Variants of a minibinder against the Fe-S cluster assembly protein HesB

Target, HesB from Paenibacillaceae: MTFHVTDEAIRNFQHEWGLKEGQYVRIYAKYSGGGSDAFSVGLNVSVEPIDPAIVKTIGGYRFFVEKSDEWIIRDARLSIDSGQEGIFFKL

Starting design, an 86-residue minibinder: RTLLEVVRALLSPQDLRDFGEFARLSLSGKAKPPASTPRLVISIFALAYEQNPELAPDEDDEASQRRMSIDNIAVLQQIAAESAAQ

Folding the sequences together gives this model.
């Protein structure tokens, strides 16, 4: 599995989310309901890894995916980007 | 009812075998399952939660979302083990 975080997203994490260097960012499979698109990608900055499948340091932040989430997002070529409405995901 | 019981109830015998093969391949990390198989598995979990909202996490509650992630992988692990015994 691979994922990328754009420079725009890193700047947004710094300026809008106030993240500090070395901070962990969990990438997870989020359930929102609503039929065929019930699962999406979410971020959580308030947790540390328990049993991660992957940890990558990008732009000074430690992004990780737990083994419990990897199976949903395993086939995705995930990109974390920033736009007019803030952080968004490309798959 | 548990998530495992609900998921089992949604699967035909053939679907159970396909679900189990997907679970084994995904948990092992050694082979990429066919593109259509992940959508079947994801759809089964989505349907289970839609029909049993008491099992579903709260969208805005990170702790419940993390609990769901644990429950989902536990169901996959159990079905993979059951399929291997068949």
């Amino acid at each position: 599995m691979t994922f990328h975080v754009t420079d725009e997203a890193i700047r947004n994490f710094q300026h809008e989310w106030g993240l500090k260097e070395g901070q962990y960012v969990r990438i997870y499979a989020k359930y929102s309901g609503g039929g065929s698109d019930a699962f999406s990608v979410g971020l959580n900055v308030s947790v540390e890894p328990i049993d991660p499948a992957i940890v990558k340091t990008i732009g000074g932040y430690r992004f990780f995916v737990e083994k419990s989430d990897e199976w949903i997002i395993r086939d995705a070529r995930l990109s974390i980007d920033s736009g007019q409405e803030g952080i968004f995901f490309k798959l | 009812r548990t998530l495992l019981e609900v998921v089992r109830a949604l699967l035909s015998p053939q679907d159970l075998r396909d679900f189990g093969e997907f679970a084994r391949l995904s948990l092992s990390g050694k082979a990429k399952p066919p593109a259509s198989t992940p959508r079947l598995v994801i759809s089964i979990f989505a349907l289970a939660y839609e029909q049993n909202p008491e099992l579903a996490p709260d969208e805005d509650d990170e702790a419940s979302q993390r609990r769901m992630s644990i429950d989902n992988i536990a169901v996959l692990q159990q079905i993979a083990a059951e399929s291997a015994a068949q």

The site combined strand residues of the target, including R26, Y28, Y31 and F39, with a helical stretch carrying S68, D69, W71 and I72, followed by R74 and D75 in a loop. The starting binder met this surface with helices 2, 3 and 4 and nearby loops. Helix 3 mainly covered the aromatic side chains, while helix 4 mixed packing with polar contacts.

All structures and binding effects described here came from computation, not from experiment. Each step was compared with the parent, meaning the best design up to that point.

Step 1 made the edit K32→N in a binder loop, and the variant ranked level with the parent. The lysine had rested against target D75, whereas the shorter, neutral asparagine only grazed target R74. A positive charge beside that aspartate apparently contributed little from this position. K32 was kept.

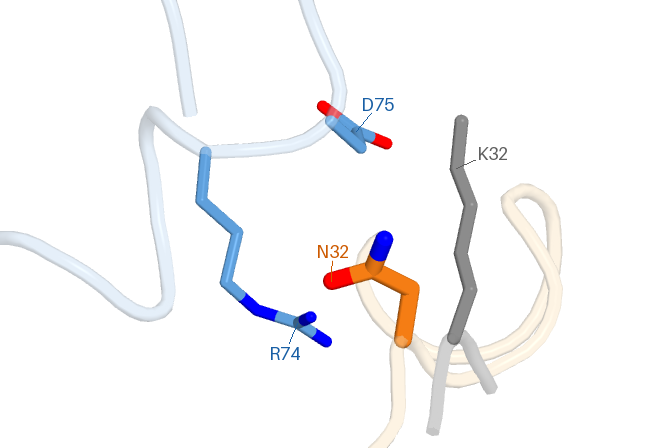
K32→N beside target R74 and D75, with the old side chain in gray, the new one in orange and target residues in blue. Dashes in these pictures mark polar contacts in a single prediction; only those that persist from model to model count as bonds in the text.

Step 2 paired E59→S in a loop with L76→V in helix 4 and left predicted binding about the same. Serine stayed against target S32 but lost the glutamate's hydrogen bond to it, and valine still reached target W71. Elsewhere, binder E62 gained a salt bridge with target R26, which may have offset a small loss. Neither edit was carried forward.

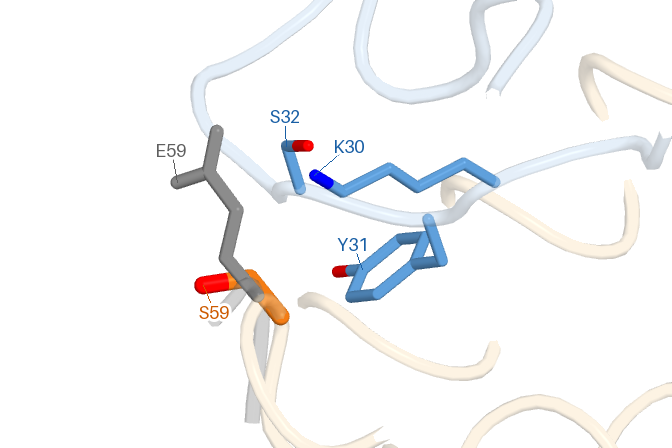
E59→S with target K30, Y31 and S32.

In step 3, P57→V in a loop and R66→Y in helix 4 together scored far below the parent. P57 had lain against target Y31. R66 had touched target R26 and I50, hydrogen-bonded to the backbone of target E48 and formed a salt bridge with target E66. The variant could not be placed reliably, so its contacts were unknown. A loop loosened by losing proline or a poorly fitting tyrosine ring could have been responsible, and both edits were dropped.

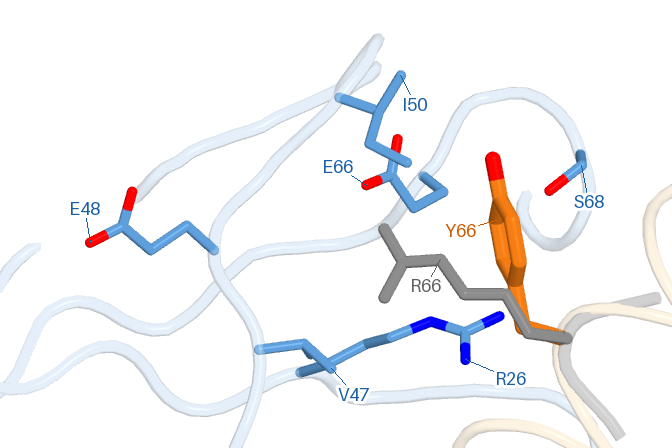
R66→Y laid onto the parent's pose, with target R26, V47, E48, I50, E66 and S68.

Step 4 combined F45→Y in helix 3 with M68→W in helix 4 and was predicted to weaken binding greatly. In the parent, F45 sat against target F39 and W71, and M68 against target Y31 and F39. No dependable binding mode emerged for the variant. Both edits added bulk around the same target phenylalanine, so crowding was a plausible cause, as was burial of the new hydroxyl. The parent stood.

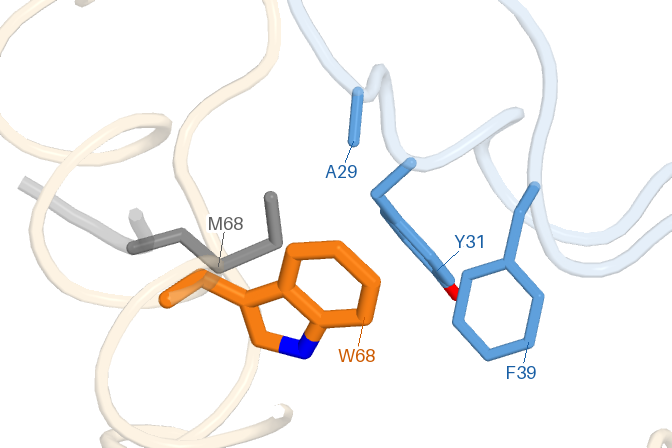
M68→W with target A29, Y31 and F39.

Step 5, G29→S in a loop with Y49→I in helix 3, made no real difference to the ranking. Serine, like glycine, only brushed target R74. Isoleucine covered target Y31 and F39 as tyrosine had, suggesting that a ring was not essential there. Binder S28 gained a backbone hydrogen bond to target R74 and binder N72 reached target F39, while binder F22 and A46 lost their packing and E59 its hydrogen bond. These shifts may have cancelled out. The edits were not kept.

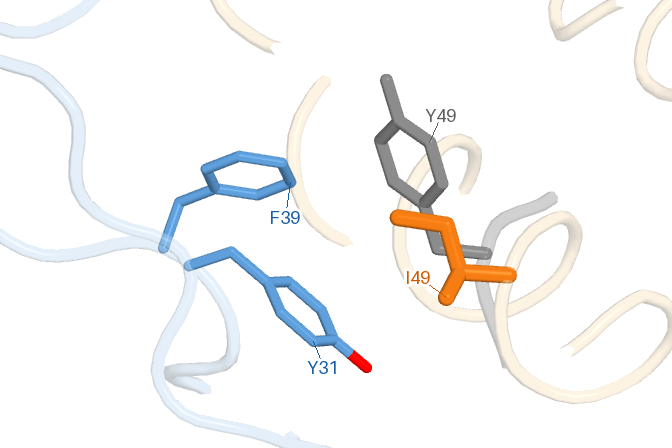
Y49→I with target Y31 and F39.

With Y49→N in helix 3 and E62→F in helix 4, step 6 ranked far lower and was discarded. Y49 had covered target Y31 and F39, and E62 had hydrogen-bonded to target Y28 while touching target N44. The modelled complex was too uncertain to read. The pair put a small polar group on an aromatic patch and a large nonpolar ring at a polar contact, and either mismatch might explain the drop.

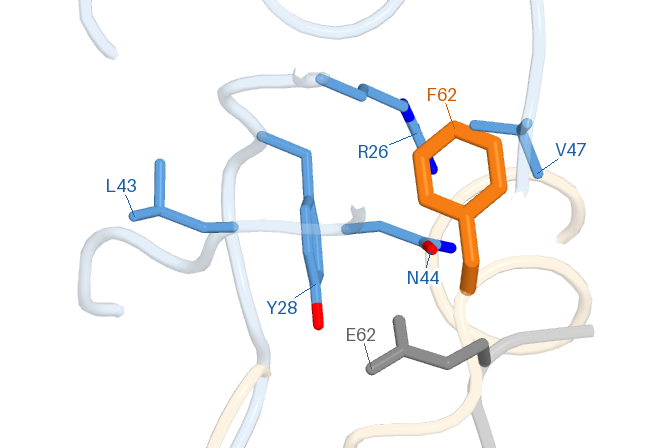
E62→F laid onto the parent's pose, with target R26, Y28, L43, N44 and V47.

Step 7 was the single loop edit E59→W, which scored below the parent. The glutamate had hydrogen-bonded to target S32, and the tryptophan variant gave no trustworthy pose. Because step 2 had lost that bond at no evident cost, the bulk of the indole seemed a likelier cause than the missing bond. E59 remained.

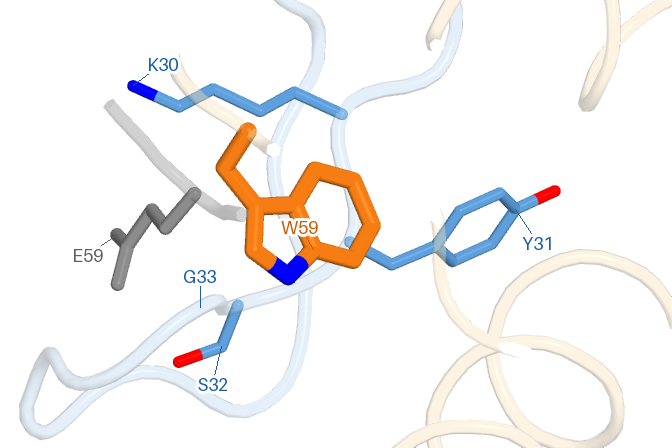
E59→W with target K30, Y31, S32 and G33.

Step 8 was the single helix 4 edit I73→Y, which was predicted to strengthen binding. Isoleucine had touched only target S68. Tyrosine kept that contact and extended to target K67 and W71. Its long, flat side chain probably covered more of the target helix, where a lysine's aliphatic stem and an indole are both good partners for an aromatic ring. This variant became the parent.

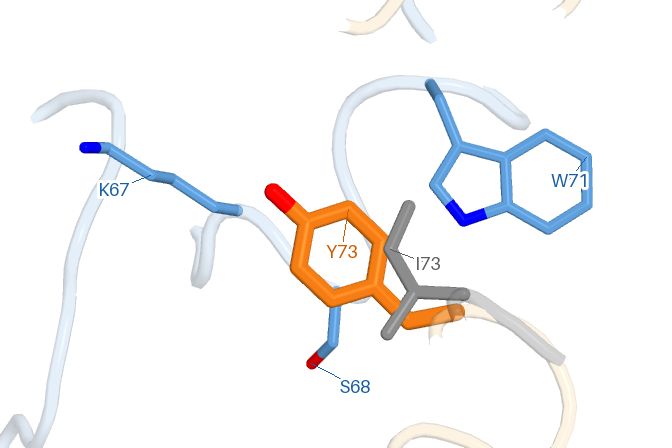
I73→Y with target K67, S68 and W71.

Step 9 introduced G29→K in a loop and A63→E in helix 4, and scored on a par with the parent. Glycine had been marginally close to target R74, and lysine found no lasting partner. Position 63 had no consistent contact as either residue. The added charges seemed to lie outside the working interface, and neither was retained.

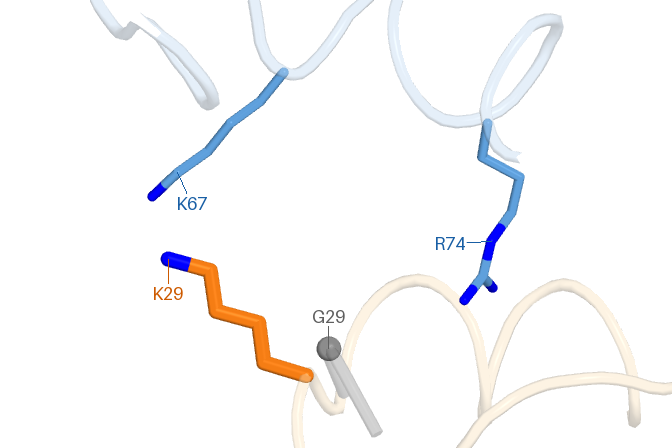
G29→K with target K67 and R74.

In step 10, R66→E in helix 4 left the ranking essentially unchanged. The arginine's salt bridge with target E66 and its hydrogen bond to the backbone of target E48 disappeared, and the glutamate only skimmed target R26, V47 and I50. Binder Q65 gained contact with target Y31. The arginine had also held a positive charge close to target R26, so relief of that repulsion may have balanced the lost bonds. R66 stayed.

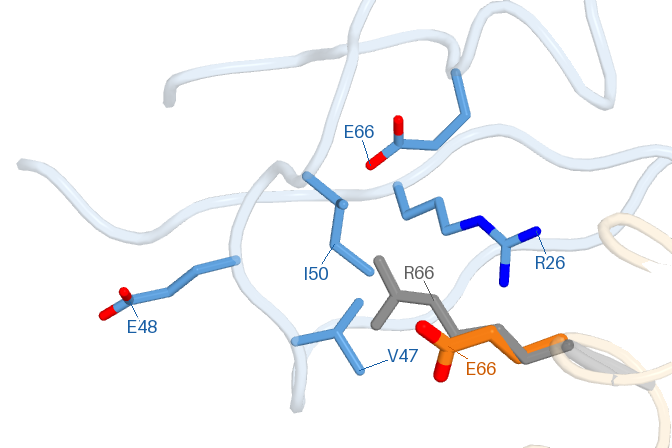
Binder R66→E with target R26, V47, E48, I50 and E66.

Step 11 joined Y49→F in helix 3 to E59→Q in the following loop, and predicted binding held steady. Phenylalanine lay on target Y31 and F39 as tyrosine did, which suggested that the hydroxyl was dispensable. Glutamine touched target S32 without hydrogen-bonding to it, and binder Q65 again picked up target Y31. The parent was retained.

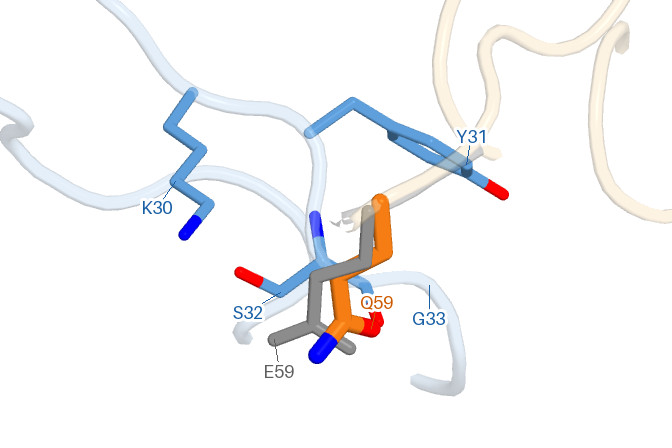
E59→Q with target K30, Y31, S32 and G33.

Step 12, E59→P, ranked alongside the parent and was not adopted. Proline remained against target S32, although its side chain could not supply the hydrogen bond. With serine, glutamine and proline all tolerated, this loop position appeared to need neither the charge nor the bond.

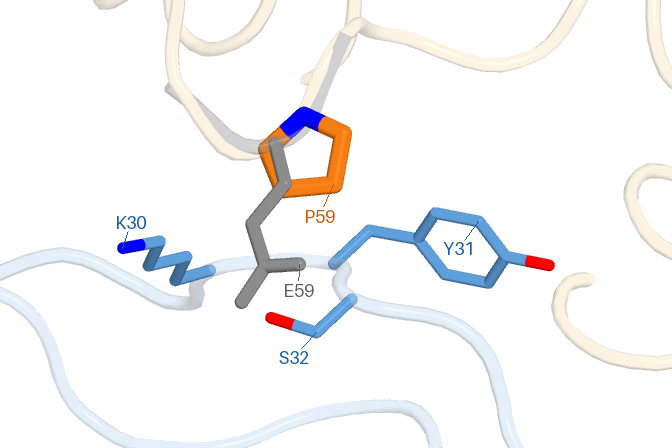
E59→P with target K30, Y31 and S32.

Step 13 made F22→I in helix 2 and S69→L in helix 4, and the result scored far below the parent. F22 had leaned on target W71, and S69 had hydrogen-bonded to target R26 and D69. The variant had no well-defined position on the target. Leucine could not make those bonds and would push nonpolar bulk between charged groups, a likely penalty, though loss of the F22 ring may also have mattered. Both edits were set aside.

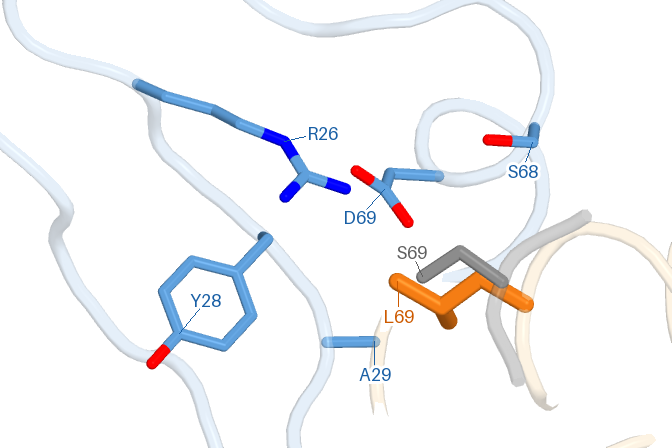
S69→L with target R26, Y28, A29, S68 and D69.

Step 14 changed neighbours in helix 3, V41→A and I42→L, and ranked higher. Alanine still touched target W71. Leucine kept the isoleucine's contacts with target F39 and I72 and added target W71. Binder P38 came against target I72, while binder R66 left target V47. The reshaped helix face may have seated better on this hydrophobic patch, but the two contributions could not be separated. Both edits passed into the new parent.

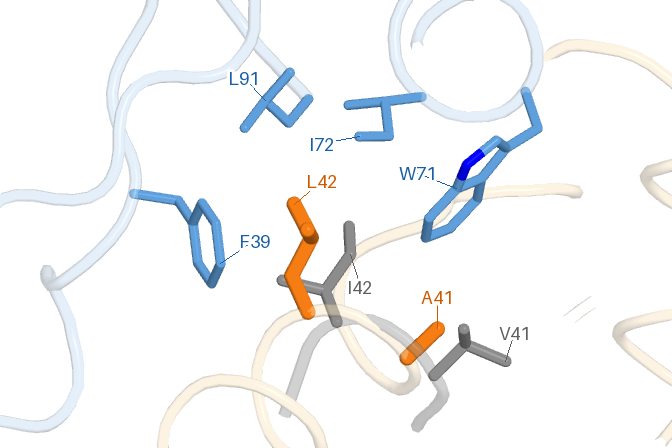
V41→A and I42→L with target F39, W71, I72 and L91.

In step 15, P38→K and L42→I, both in helix 3, scored above the parent. Proline had rested on target W71 and I72. Lysine stayed on I72, hydrogen-bonded to its backbone and formed a salt bridge with target D75. The restored isoleucine touched only target F39, giving up W71 and I72. Binder S26 gained a hydrogen bond to target R74, while binder A41 lost target W71, and binder A46 and Y49 lost target F39. The new polar contacts plausibly outweighed the thinner packing, although the lysine was not tested alone. The pair was carried forward.

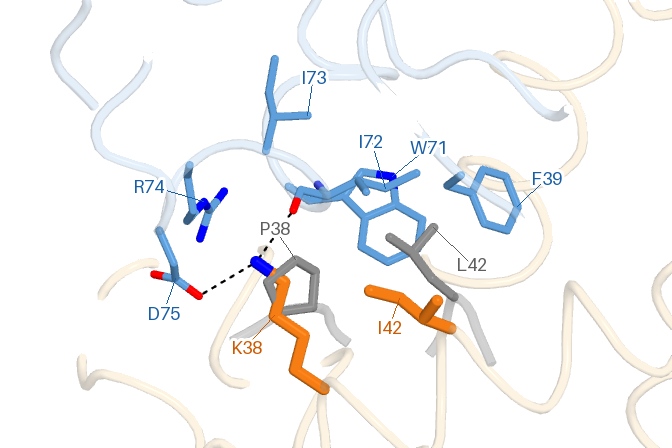
P38→K and L42→I, with the old binder laid onto the new pose beside target F39, W71, I72, I73, R74 and D75.

Step 16, E50→H in helix 3, had no appreciable effect on predicted binding. Both side chains made only glancing contact with target Y31, as expected of a peripheral position. Binder S26 lost its new hydrogen bond to target R74 and binder Y73 slipped off target W71, with no evident penalty. E50 was kept.

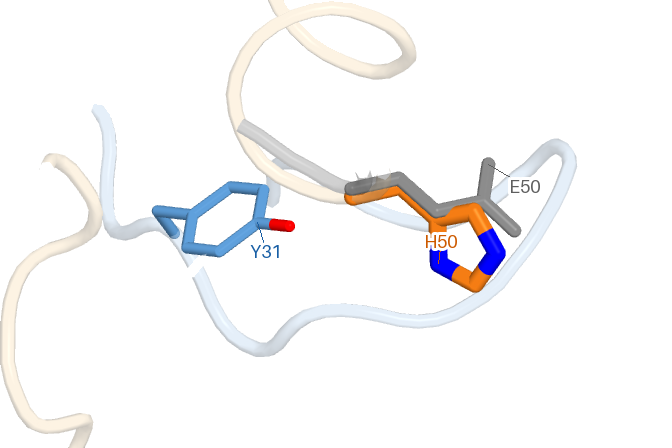
E50→H with target Y31.

Step 17 combined Y49→L in helix 3 with E62→D in helix 4 and ranked lower. Leucine still met target Y31, and aspartate hydrogen-bonded to target N44 as glutamate did in this parent, so the local contacts did not explain the result. Farther away, binder I42 moved from target F39 to W71, binder K38 lost its packing on target I72, and binder S26 lost a hydrogen bond to target R74. Binder K32 reached target D75, and binder E50 bonded to the backbone of target G35. The parent was unchanged.

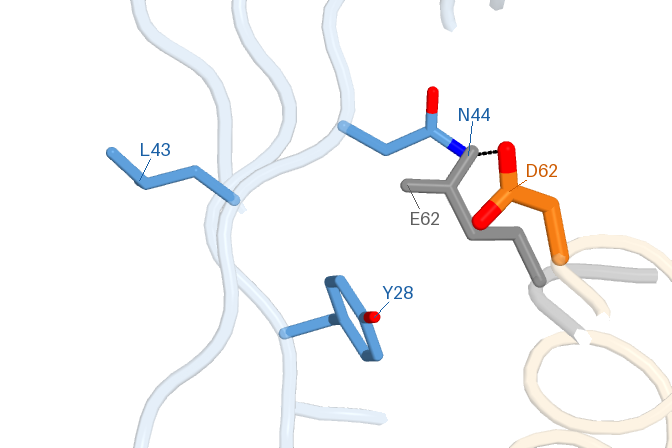
E62→D with target Y28, L43 and N44.

Step 18 combined E62→D with Q65→V, both in helix 4, and was predicted to strengthen binding. Aspartate kept the hydrogen bond to target N44 and now lay against target V47. Glutamine had spanned target Y28, K30 and Y31 and bonded to the Y31 backbone, whereas valine touched only Y28. Binder S26 and I42 gained contact with target W71, and binder L27 made a backbone hydrogen bond to target R74. Binder S26 and E59 lost hydrogen bonds, and binder F45 left target W71. Shorter side chains may have let the helices settle differently. Since E62→D also appeared in step 17, its partner edits probably made the difference, but none was tested alone. Both edits were kept.

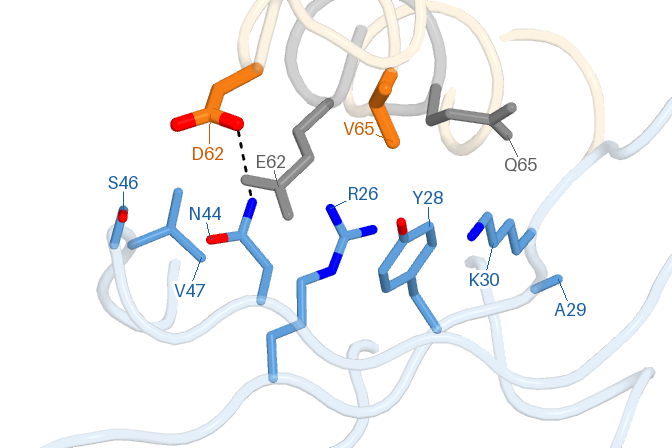
Q65→V and E62→D with target R26, Y28, A29, K30, N44, S46 and V47.

The step 18 variant was the best overall. It ranked far higher than the start, had a confidently predicted interface, and differed by P38→K, V41→A, E62→D, Q65→V and I73→Y, with position 42 back at isoleucine.

Final design: RTLLEVVRALLSPQDLRDFGEFARLSLSGKAKPPASTKRLAISIFALAYEQNPELAPDEDDDASVRRMSIDNYAVLQQIAAESAAQ

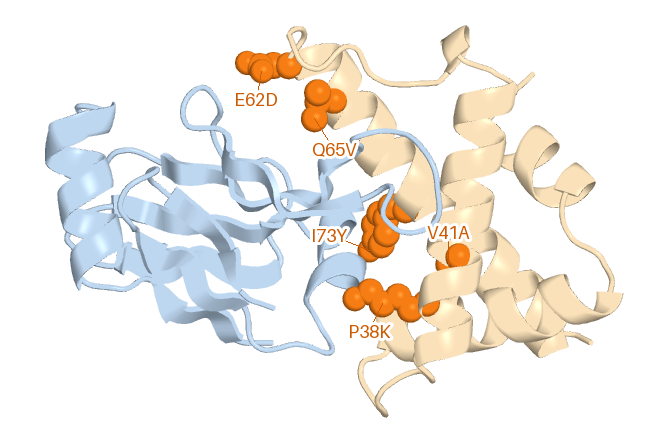
The whole final complex, with the target in pale blue, the binder in pale orange and side chains that differ from the start as orange spheres.

Overall, the predictions favored hydrophobic cover for target Y31, F39 and W71. In the final binder, Y49, P57 and M68 covered the tyrosine, I42, F45 and M68 the phenylalanine, and F22, S26, I42 and L76 the tryptophan. Tyrosine at binder position 73, lying along target K67 and S68, was the only gain traced to a single edit. Alanine at 41 and valine at 65, the latter against target Y28, were each favored as part of a pair. Position 49 accepted phenylalanine or isoleucine, although the pair containing leucine ranked lower, so hydrophobicity alone was no guarantee.

Around that core, the favored designs carried matched polar groups: lysine at 38 for target D75 and the I72 backbone, serine at 69 for target R26 and D69, an acidic residue at 62 for target N44, and backbone hydrogen bonds from helix 2 to target R74. Binder positions 29, 32, 50 and 63 were indifferent to the edits tried, and 66 tolerated charge reversal.

The predictions disfavored tryptophan at binder position 59. The largest losses came from pairs that enlarged the side chains at 45 and 68, or that put a bulky, uncharged residue at the polar positions 62, 66 or 69 while also altering a packing residue. Those combinations were the clearest ones to avoid, even though each edit's share remained unresolved.